Mutating a minibinder against an AraC effector-binding domain

The target is an AraC effector-binding domain-containing protein from Bacilli, possibly just one domain of it: MLLKDVEKVHKQKMKFIGFSTKASLNEDIQFNIVKNLREQILTQLPLIKNRLNDSIFLIQVYEEEEWTPDTPYTHMVAVEVKDFSVVPNAMITHTIPNGEFLVFKHRGPEENIDSTYIAMNEWLEENNYVAPRLFDIEQWEDLTAMNNHDHIIKIYIPL

The starting design is a 71-residue minibinder: MPERVARFMDLVRSGDYSEEELREAFLAVYAMFGRPGQGLPTADQVIAYIERVSGYEFSEEEKEMLREFLR

Modelled complex:
Amino acid sequence: MLLKDVEKVHKQKMKFIGFSTKASLNEDIQFNIVKNLREQILTQLPLIKNRLNDSIFLIQVYEEEEWTPDTPYTHMVAVEVKDFSVVPNAMITHTIPNGEFLVFKHRGPEENIDSTYIAMNEWLEENNYVAPRLFDIEQWEDLTAMNNHDHIIKIYIPL
Amino acid sequence: MPERVARFMDLVRSGDYSEEELREAFLAVYAMFGRPGQGLPTADQVIAYIERVSGYEFSEEEKEMLREFLR
């Protein structure tokens, strides 16, 4: 019900550059970890001439088997690029191999996205996608709208 | 103690809440467990987490009420 228009898409290899840090969900909530990474990449955008699109991405990489809101995981805020021929000194690179993804949509303010993650996991279980994921990706197409009630964030779940 | 847990525990300790207020505060903590794709948490896992970070021990009656919020 809450999730509409779930799509399966094929993505070619994706190359990202950006900033990352390892922090728990609680640390992100308390200290605005992701928002600070977002500000960092925004100041550097003029230096990035090989972007493939105007989106900014959040890549969340999970390594721990036990999850609590205090379990650290990697948060990377990045832009998609054609290649790694020029990488500003403070930035890191990340490559995601070609593959199949499910695309979910969060509708509403970004602060409410946790409930979308729960609904997404319910959908995955109901549809027999039971393998734990190692990462997911949020696509932010318009940062000026992140607090709007009709804002959409796409969430990519690897298959 | 995380802010969402603190808000939930303020309601529990005061006893000054509607059922809907308590349910919403509990579900806000529950939603923090949605990031990884290792399945959905059970109510008992969320309750145990709240007990660990708050130091509060829920009665069995309280636990049963919280379990009902997820059904």

The site on the target combines helical residues, including L25, N26, D114, Y117, I118 and N121, with a loop carrying W67, T68, P69 and D70. The binder meets it mainly through its second helix and the following loop, with further contacts from its first and third helices.

Every structure and outcome here is computed, and nothing has been measured. Each step mutates the binder, working from the running best, which at first is the starting design.

Problem: Binder loop residue R35 forms a salt bridge with target D114, hydrogen bonds to Q60 and lies against Y62, W67 and Y117. Nearby, binder Q38 only grazes the target and G39 has no steady contact. What does R35->M/Q38->H/G39->L do?

Solution: The variant scores far below the start. It has no reliable pose, so its contacts cannot be read. Losing the arginine's network is a plausible cause, though the mutations are not separated.

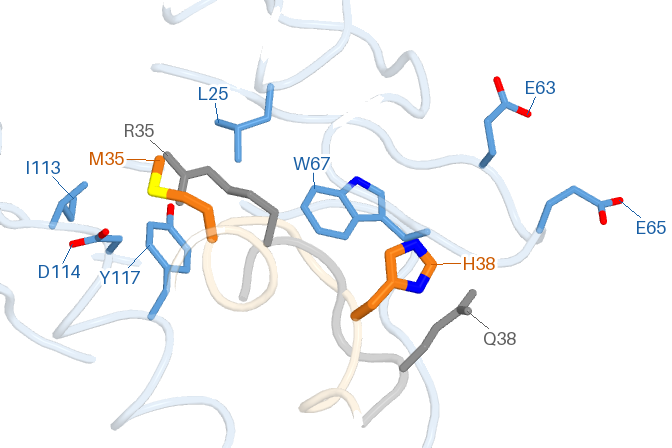
R35->M and Q38->H near target L25, E65, W67, D114 and Y117, with old side chains gray, new ones orange and target residues blue. Throughout, dashed lines are the polar contacts of just the one model drawn; only those that persist from model to model count as bonds in the text.

Problem: Binder A31 rests on target D114, R35's salt bridge partner, while binder Y49 hydrogen bonds to target N26 and D70. How does A31->M/R35->P/Y49->F fare?

Solution: It is predicted to bind far more weakly, and its placement is uncertain. Proline removes a charge and restricts the backbone, while phenylalanine lacks tyrosine's hydroxyl. Either could contribute.

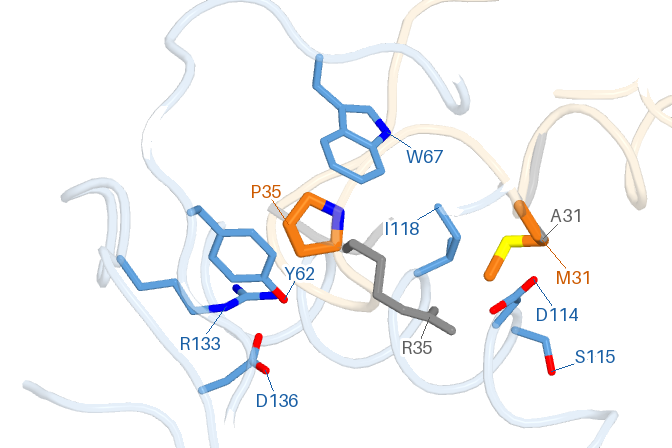
R35->P and A31->M, laid onto the earlier design's pose, near target Y62, W67, D114 and R133.

Problem: Binder R4 pairs with target D114, F33 sits on target W67 and P69, and L40 lies along target N121, E122 and E125. What comes of R4->K/F33->W/L40->I?

Solution: This design scores below the start. K4 keeps the salt bridge and W33 adds a hydrogen bond to the target's W67 backbone, but I40 loses target E122 and binder A31 leaves D114. Side chains of similar chemistry may still differ enough in shape to disturb the fit.

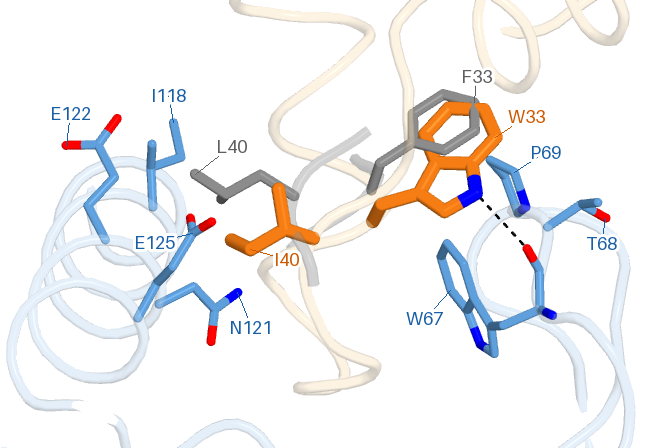
F33->W and L40->I with target W67, P69, N121, E122 and E125.

Problem: G34 ends the binder's second helix, its backbone hydrogen bonded to target N121. What happens with G34->I?

Solution: Predicted binding is far weaker, and no dependable pose emerges. Glycine can adopt backbone angles that a branched residue resists, so isoleucine probably distorts the turn or crowds the target helix.

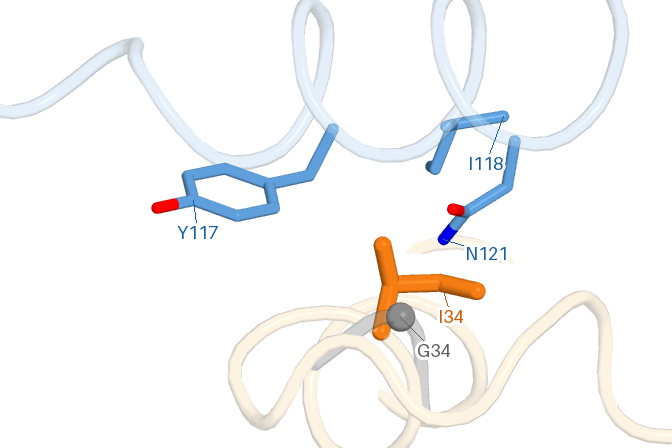
G34->I beside target Y117, I118 and N121.

Problem: Binder R4 and A31 both touch target D114, while P36 leans on target W67 and makes a backbone hydrogen bond to N121. Where does R4->F/A31->V/P36->F land?

Solution: It scores about level with the start, which stays the running best. F4 trades the salt bridge for contact with target N26 and P69, V31 stays on D114, and F36 keeps W67 but loses N121. Binder G37 gains a backbone bond to target R133, so gains and losses may cancel.

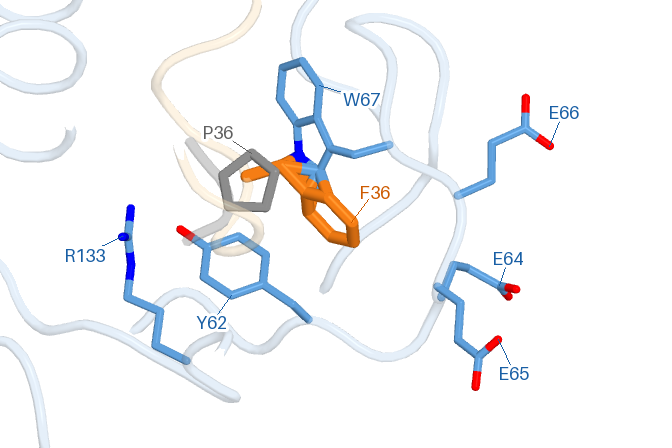
P36->F near target Y62, E65, W67 and R133.

Problem: Binder Y30 covers target I118, M32 nestles against target L25 and P69, and L40 touches the target's acidic E122 and E125. What is the effect of Y30->R/M32->R/L40->R?

Solution: The design falls far below the running best, although R30, R32 and R40 form salt bridges with target E122, D114 and E125 respectively. These pairs may not repay the lost hydrophobic contact and the cost of stripping water from charged groups.

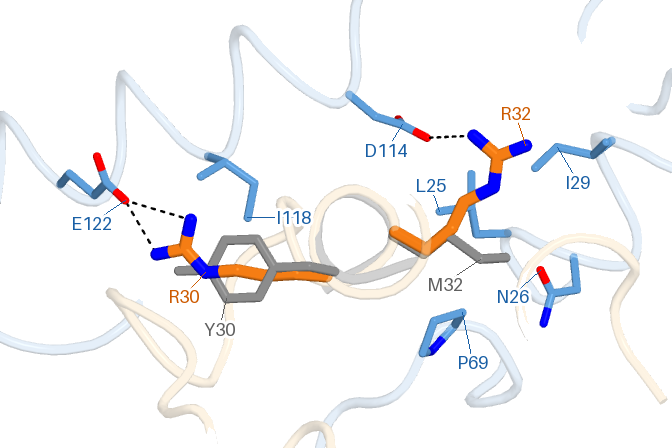
M32->R and Y30->R with target L25, I29, P69, D114, I118 and E122.

Problem: The ring of binder F33 lies against target W67 and P69. What does F33->M do alone?

Solution: It is predicted to bind more weakly. M33 keeps P69 but loses W67, and binder R35 drops its backbone bond to target Y62. A flat ring seems to fit this loop better than a flexible chain.

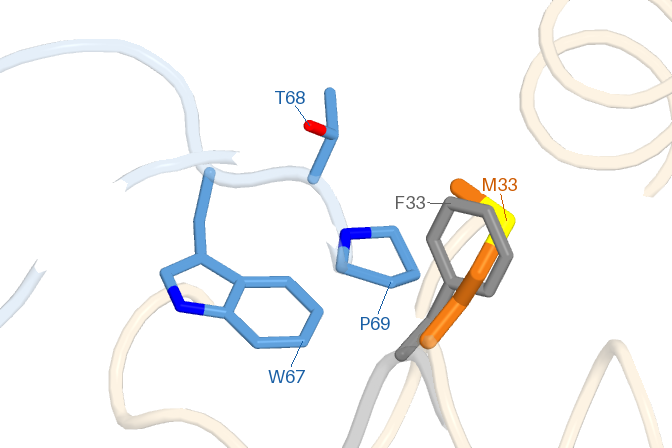
F33->M against target W67, T68 and P69.

Problem: Binder R35 makes polar contacts with target D114 and Q60 amid aromatic side chains. How does R35->M fare by itself?

Solution: It scores below the running best. M35 fits against target L25, I113, D114 and Y117, but the salt bridge and the Q60 hydrogen bond are gone. The pocket appears to favor a charged tip as well as a long nonpolar stem.

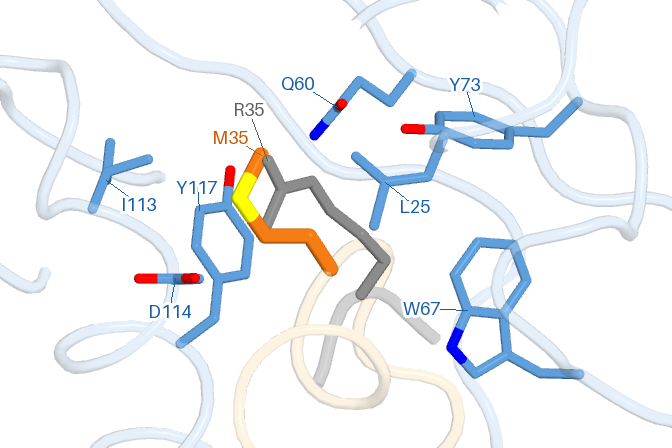
R35->M among target L25, Q60, W67, I113, D114 and Y117.

Problem: In the binder's loop, P36 contacts target W67 and, through its backbone, N121. What follows from P36->G?

Solution: The variant is predicted to bind far more tightly and becomes the running best. G36 itself only brushes target Y62 and W67, but binder G37 now bonds to the backbone of target R133, Q38 bonds to that of E65, and F33 reaches T68. Glycine probably frees the loop to settle its neighbors against the target.

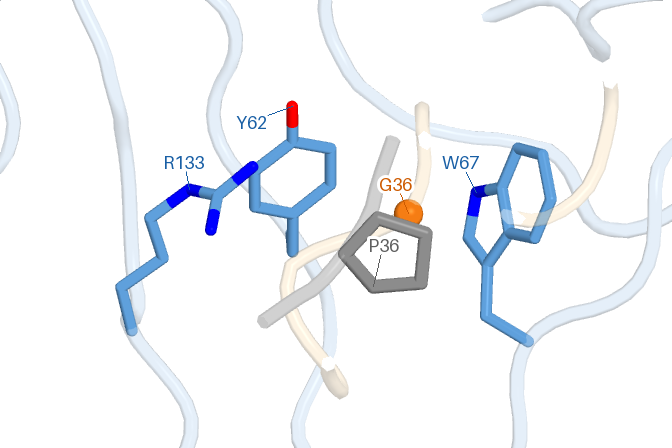
P36->G near target Y62, W67 and R133.

Problem: With G36 carried forward, binder G34 hydrogen bonds to target N121, Q38 to the target backbone at E65 and W67, and Y49 to target N26 and D70. What about G34->N/Q38->Y/Y49->I?

Solution: It scores far below the running best, with no trustworthy pose. That agrees with the earlier replacement of G34, but altering the hydrogen bonding side chains at 38 and 49 could matter too.

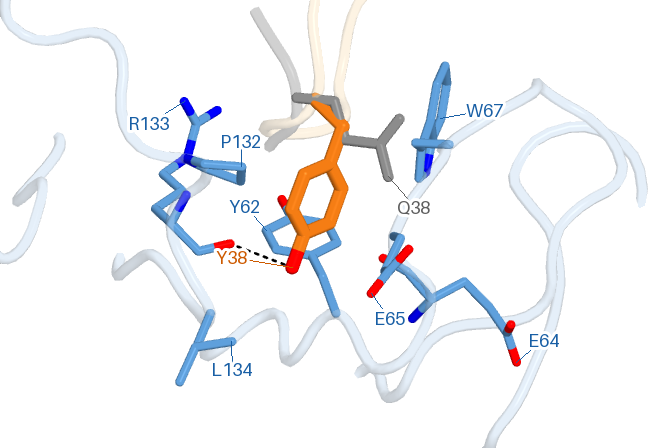
Q38->Y near target E64, E65, W67, P132 and R133.

Problem: Binder M32 touches target L25 and P69, G36 skims target Y62 and W67, and Q45, in the third helix, scarcely reaches target E66. What does M32->S/G36->P/Q45->K bring?

Solution: Predicted binding weakens. K45 forms a salt bridge with E66, but S32 loses L25, and the binder loop gives up its bonds to target R133 and E65. The returning proline and the smaller serine are both plausible causes.

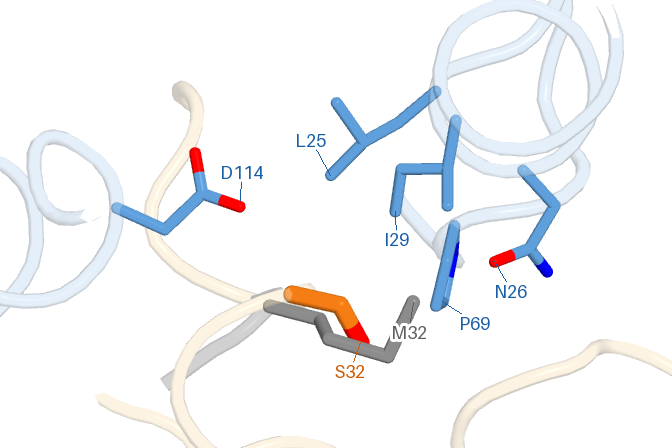
M32->S with target L25, N26, I29 and P69.

Problem: A6, in the binder's first helix, has no lasting contact with the target. Does A6->R change anything?

Solution: The score is essentially unchanged, and the mutation is not kept. R6 finds no steady partner either, suggesting that positive charge at this spot adds little.

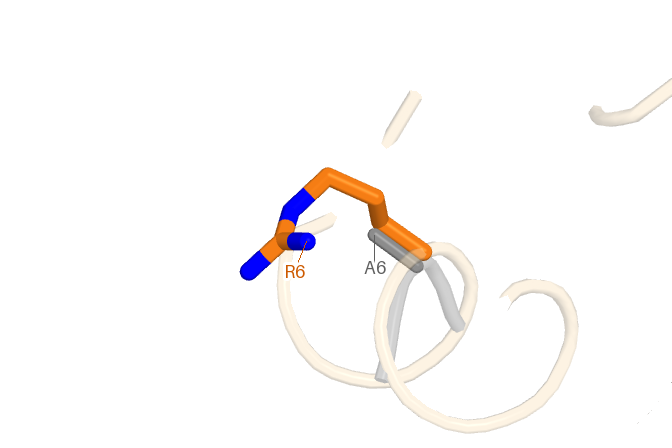
A6->R, with no target residue close enough to draw.

Problem: Binder F33 and Y49 both lie on target T68 and P69, with Y49 also bonding to N26 and D70. Binder L40 rests on target I118, N121 and E122. How does F33->Y/L40->F/Y49->F compare?

Solution: It roughly ties with the running best and is set aside. The pose shifts: Y33 hydrogen bonds to target N26, F49 moves onto target N26, I29 and Q30, and F40 retains I118. The new arrangement seems to compensate for the contacts it abandons.

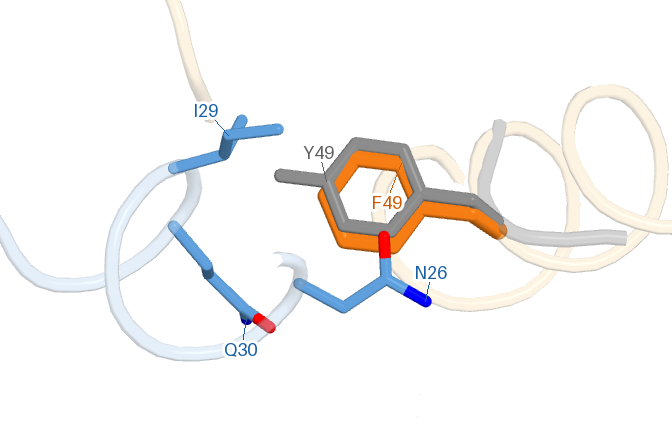
Y49->F near target N26, I29 and Q30, with the old binder laid onto the new pose.

Problem: Binder L40 sits against the target helix at I118, N121 and E122. What is the result of L40->H?

Solution: The variant is predicted to bind more weakly. H40 gains a hydrogen bond to target E125 and leaves I118, which binder P41 now touches. That polar contact may be too little to replace leucine's hydrophobic fit.

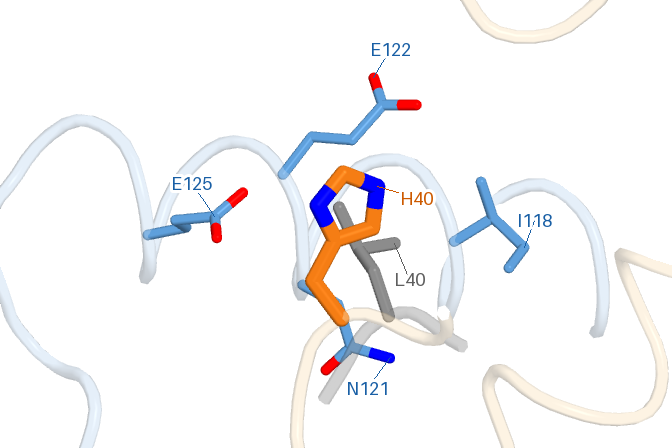
L40->H beside target I118, N121, E122 and E125.

Problem: Binder G36 makes only glancing contact with target Y62 and W67. What happens when G36->A adds a methyl group?

Solution: The score drops far below the running best. A36 presses on W67, while binder M32 loses target L25 and R35 loses a salt bridge it had made with target E138. The loop's fit may depend on a backbone shape that glycine adopts most easily.

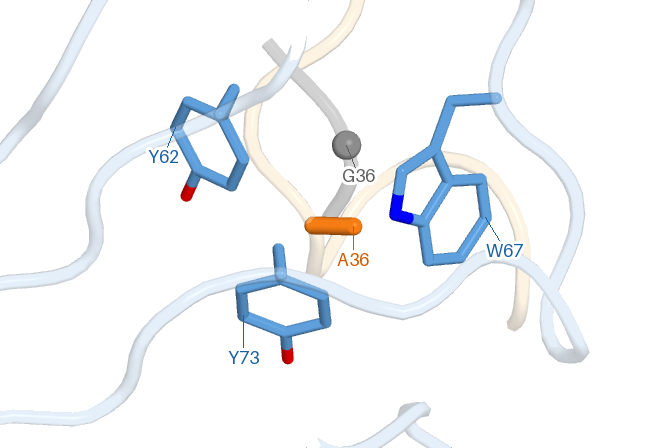
G36->A near target Y62, W67 and Y73.

Problem: Binder L40 touches both the nonpolar I118 and the acidic E122 of the target. How does L40->R do alone?

Solution: It scores about the same, so leucine stays. Like histidine, R40 leaves I118, but it forms a salt bridge with target E125, which may compensate more fully. This hints that the earlier triple arginine design suffered mainly at 30 or 32, although its loop was different.

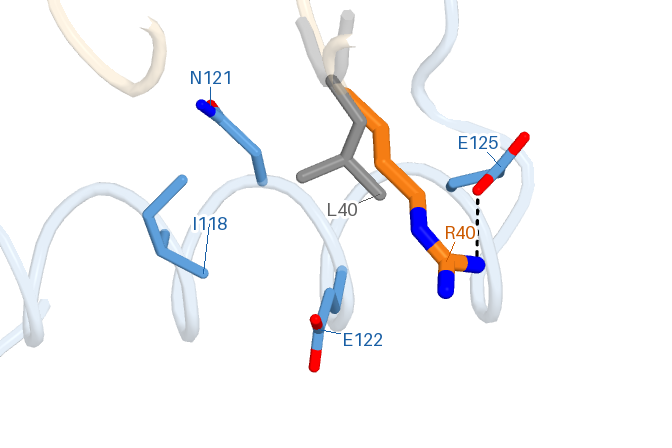
L40->R beside target I118, N121, E122 and E125.

Problem: F8 and L27, in the binder's first and second helices, have no steady target contact, and Q45 just grazes target E66. What does F8->I/L27->M/Q45->K do?

Solution: It is predicted to bind more tightly, and all three mutations join the running best. K45 lies against E66 and forms a salt bridge with it, while binder L40 adds contact with target E125. The charge pair is the most visible explanation, but I8 and M27, still away from the target, could help by adjusting the binder's fold.

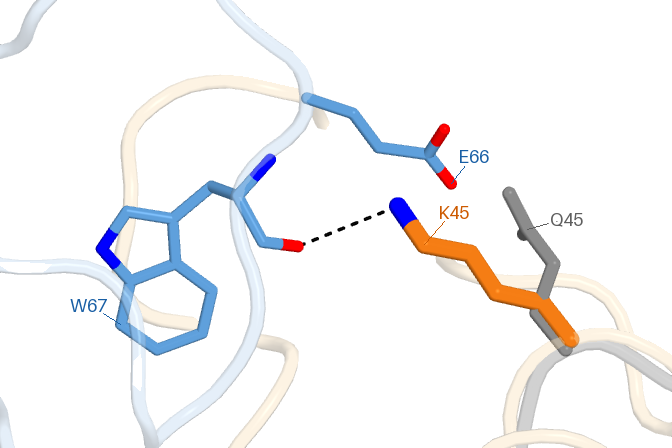
Q45->K with target E66 and W67.

Problem: Binder R35 bonds to target D114 and Q60, G36 brushes target Y62 and W67, and V53, in the third helix, hardly meets target D70. What comes of R35->H/G36->W/V53->Y?

Solution: This design scores far below the new running best. H35 hydrogen bonds to D114 but lacks the salt bridge and the Q60 bond, W36 lies on W67, and Y53 bonds to D70. Binder Q38 loses its bonds to the target backbone, so a displaced loop and the missing arginine probably outweigh the additions.

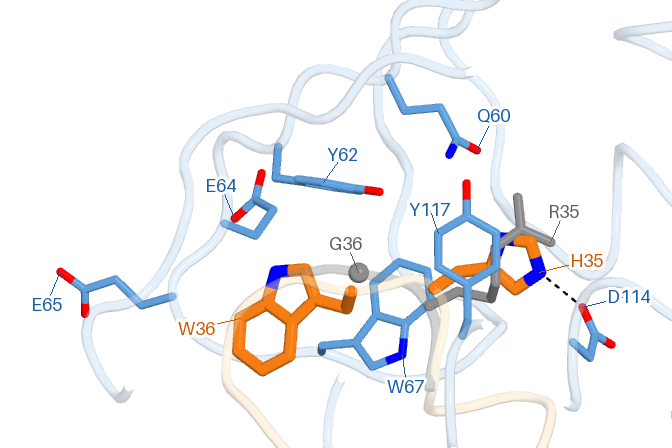
R35->H and G36->W among target Q60, Y62, W67, D114 and Y117.

Problem: Binder I8 and loop residue E57 make no steady target contact, and G36 lightly touches target Y62 and W67. Where does I8->F/G36->R/E57->T land?

Solution: Predicted binding is far weaker. R36 hydrogen bonds to the target backbone at E63 and E65, but binder Q38 no longer rests against target E66 and W67. F8 and T57 stay clear of the target. Losing glycine is the likeliest cause given the alanine result, though it is not isolated here.

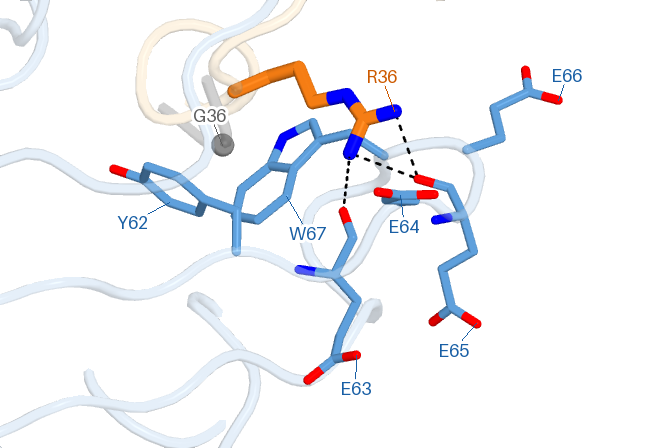
G36->R near target Y62, E63, E65, E66 and W67.

The overall best design carries F8->I/L27->M/P36->G/Q45->K, scores far above the start and has a confidently predicted interface.

Its sequence is: MPERVARIMDLVRSGDYSEEELREAFMAVYAMFGRGGQGLPTADKVIAYIERVSGYEFSEEEKEMLREFLR

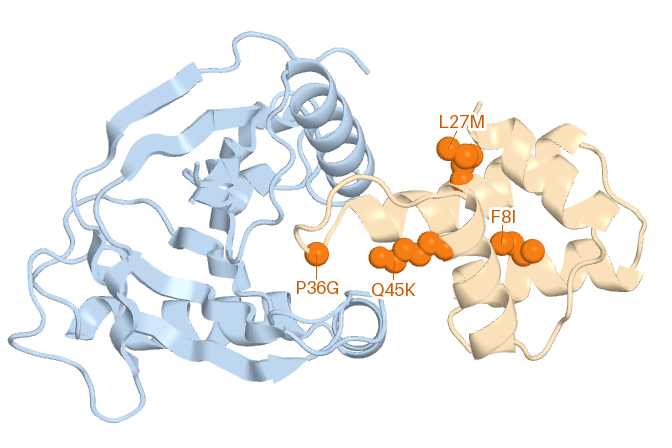
The final complex, with the target pale blue, the binder pale orange and side chains that differ from the start as orange spheres.

Against this target, the predictions favor an interface centered on binder positions 34 to 38. Arginine at 35 reaches target D114 and Q60 while lying against L25, W67 and Y117. Glycines at 34 and 36 appear to let the loop settle, with G37 and Q38 hydrogen bonding to the target's backbone.

Around that center, the favored design has methionine at 32 on target L25 and P69, an aromatic ring at 33 on T68 and P69, and tyrosines at 30 and 49 meeting target I118 and the N26 and D70 pair respectively. Position 40 accepts leucine or arginine better than histidine. Lysine at 45 complements target E66, though its gain appears only together with I8 and M27.

The predictions argue against replacing either flanking glycine, removing the arginine at 35, swapping the ring at 33 for methionine, or turning several hydrophobic contacts into charges at once. A new salt bridge or hydrogen bond looks most useful when it leaves the loop's fit intact.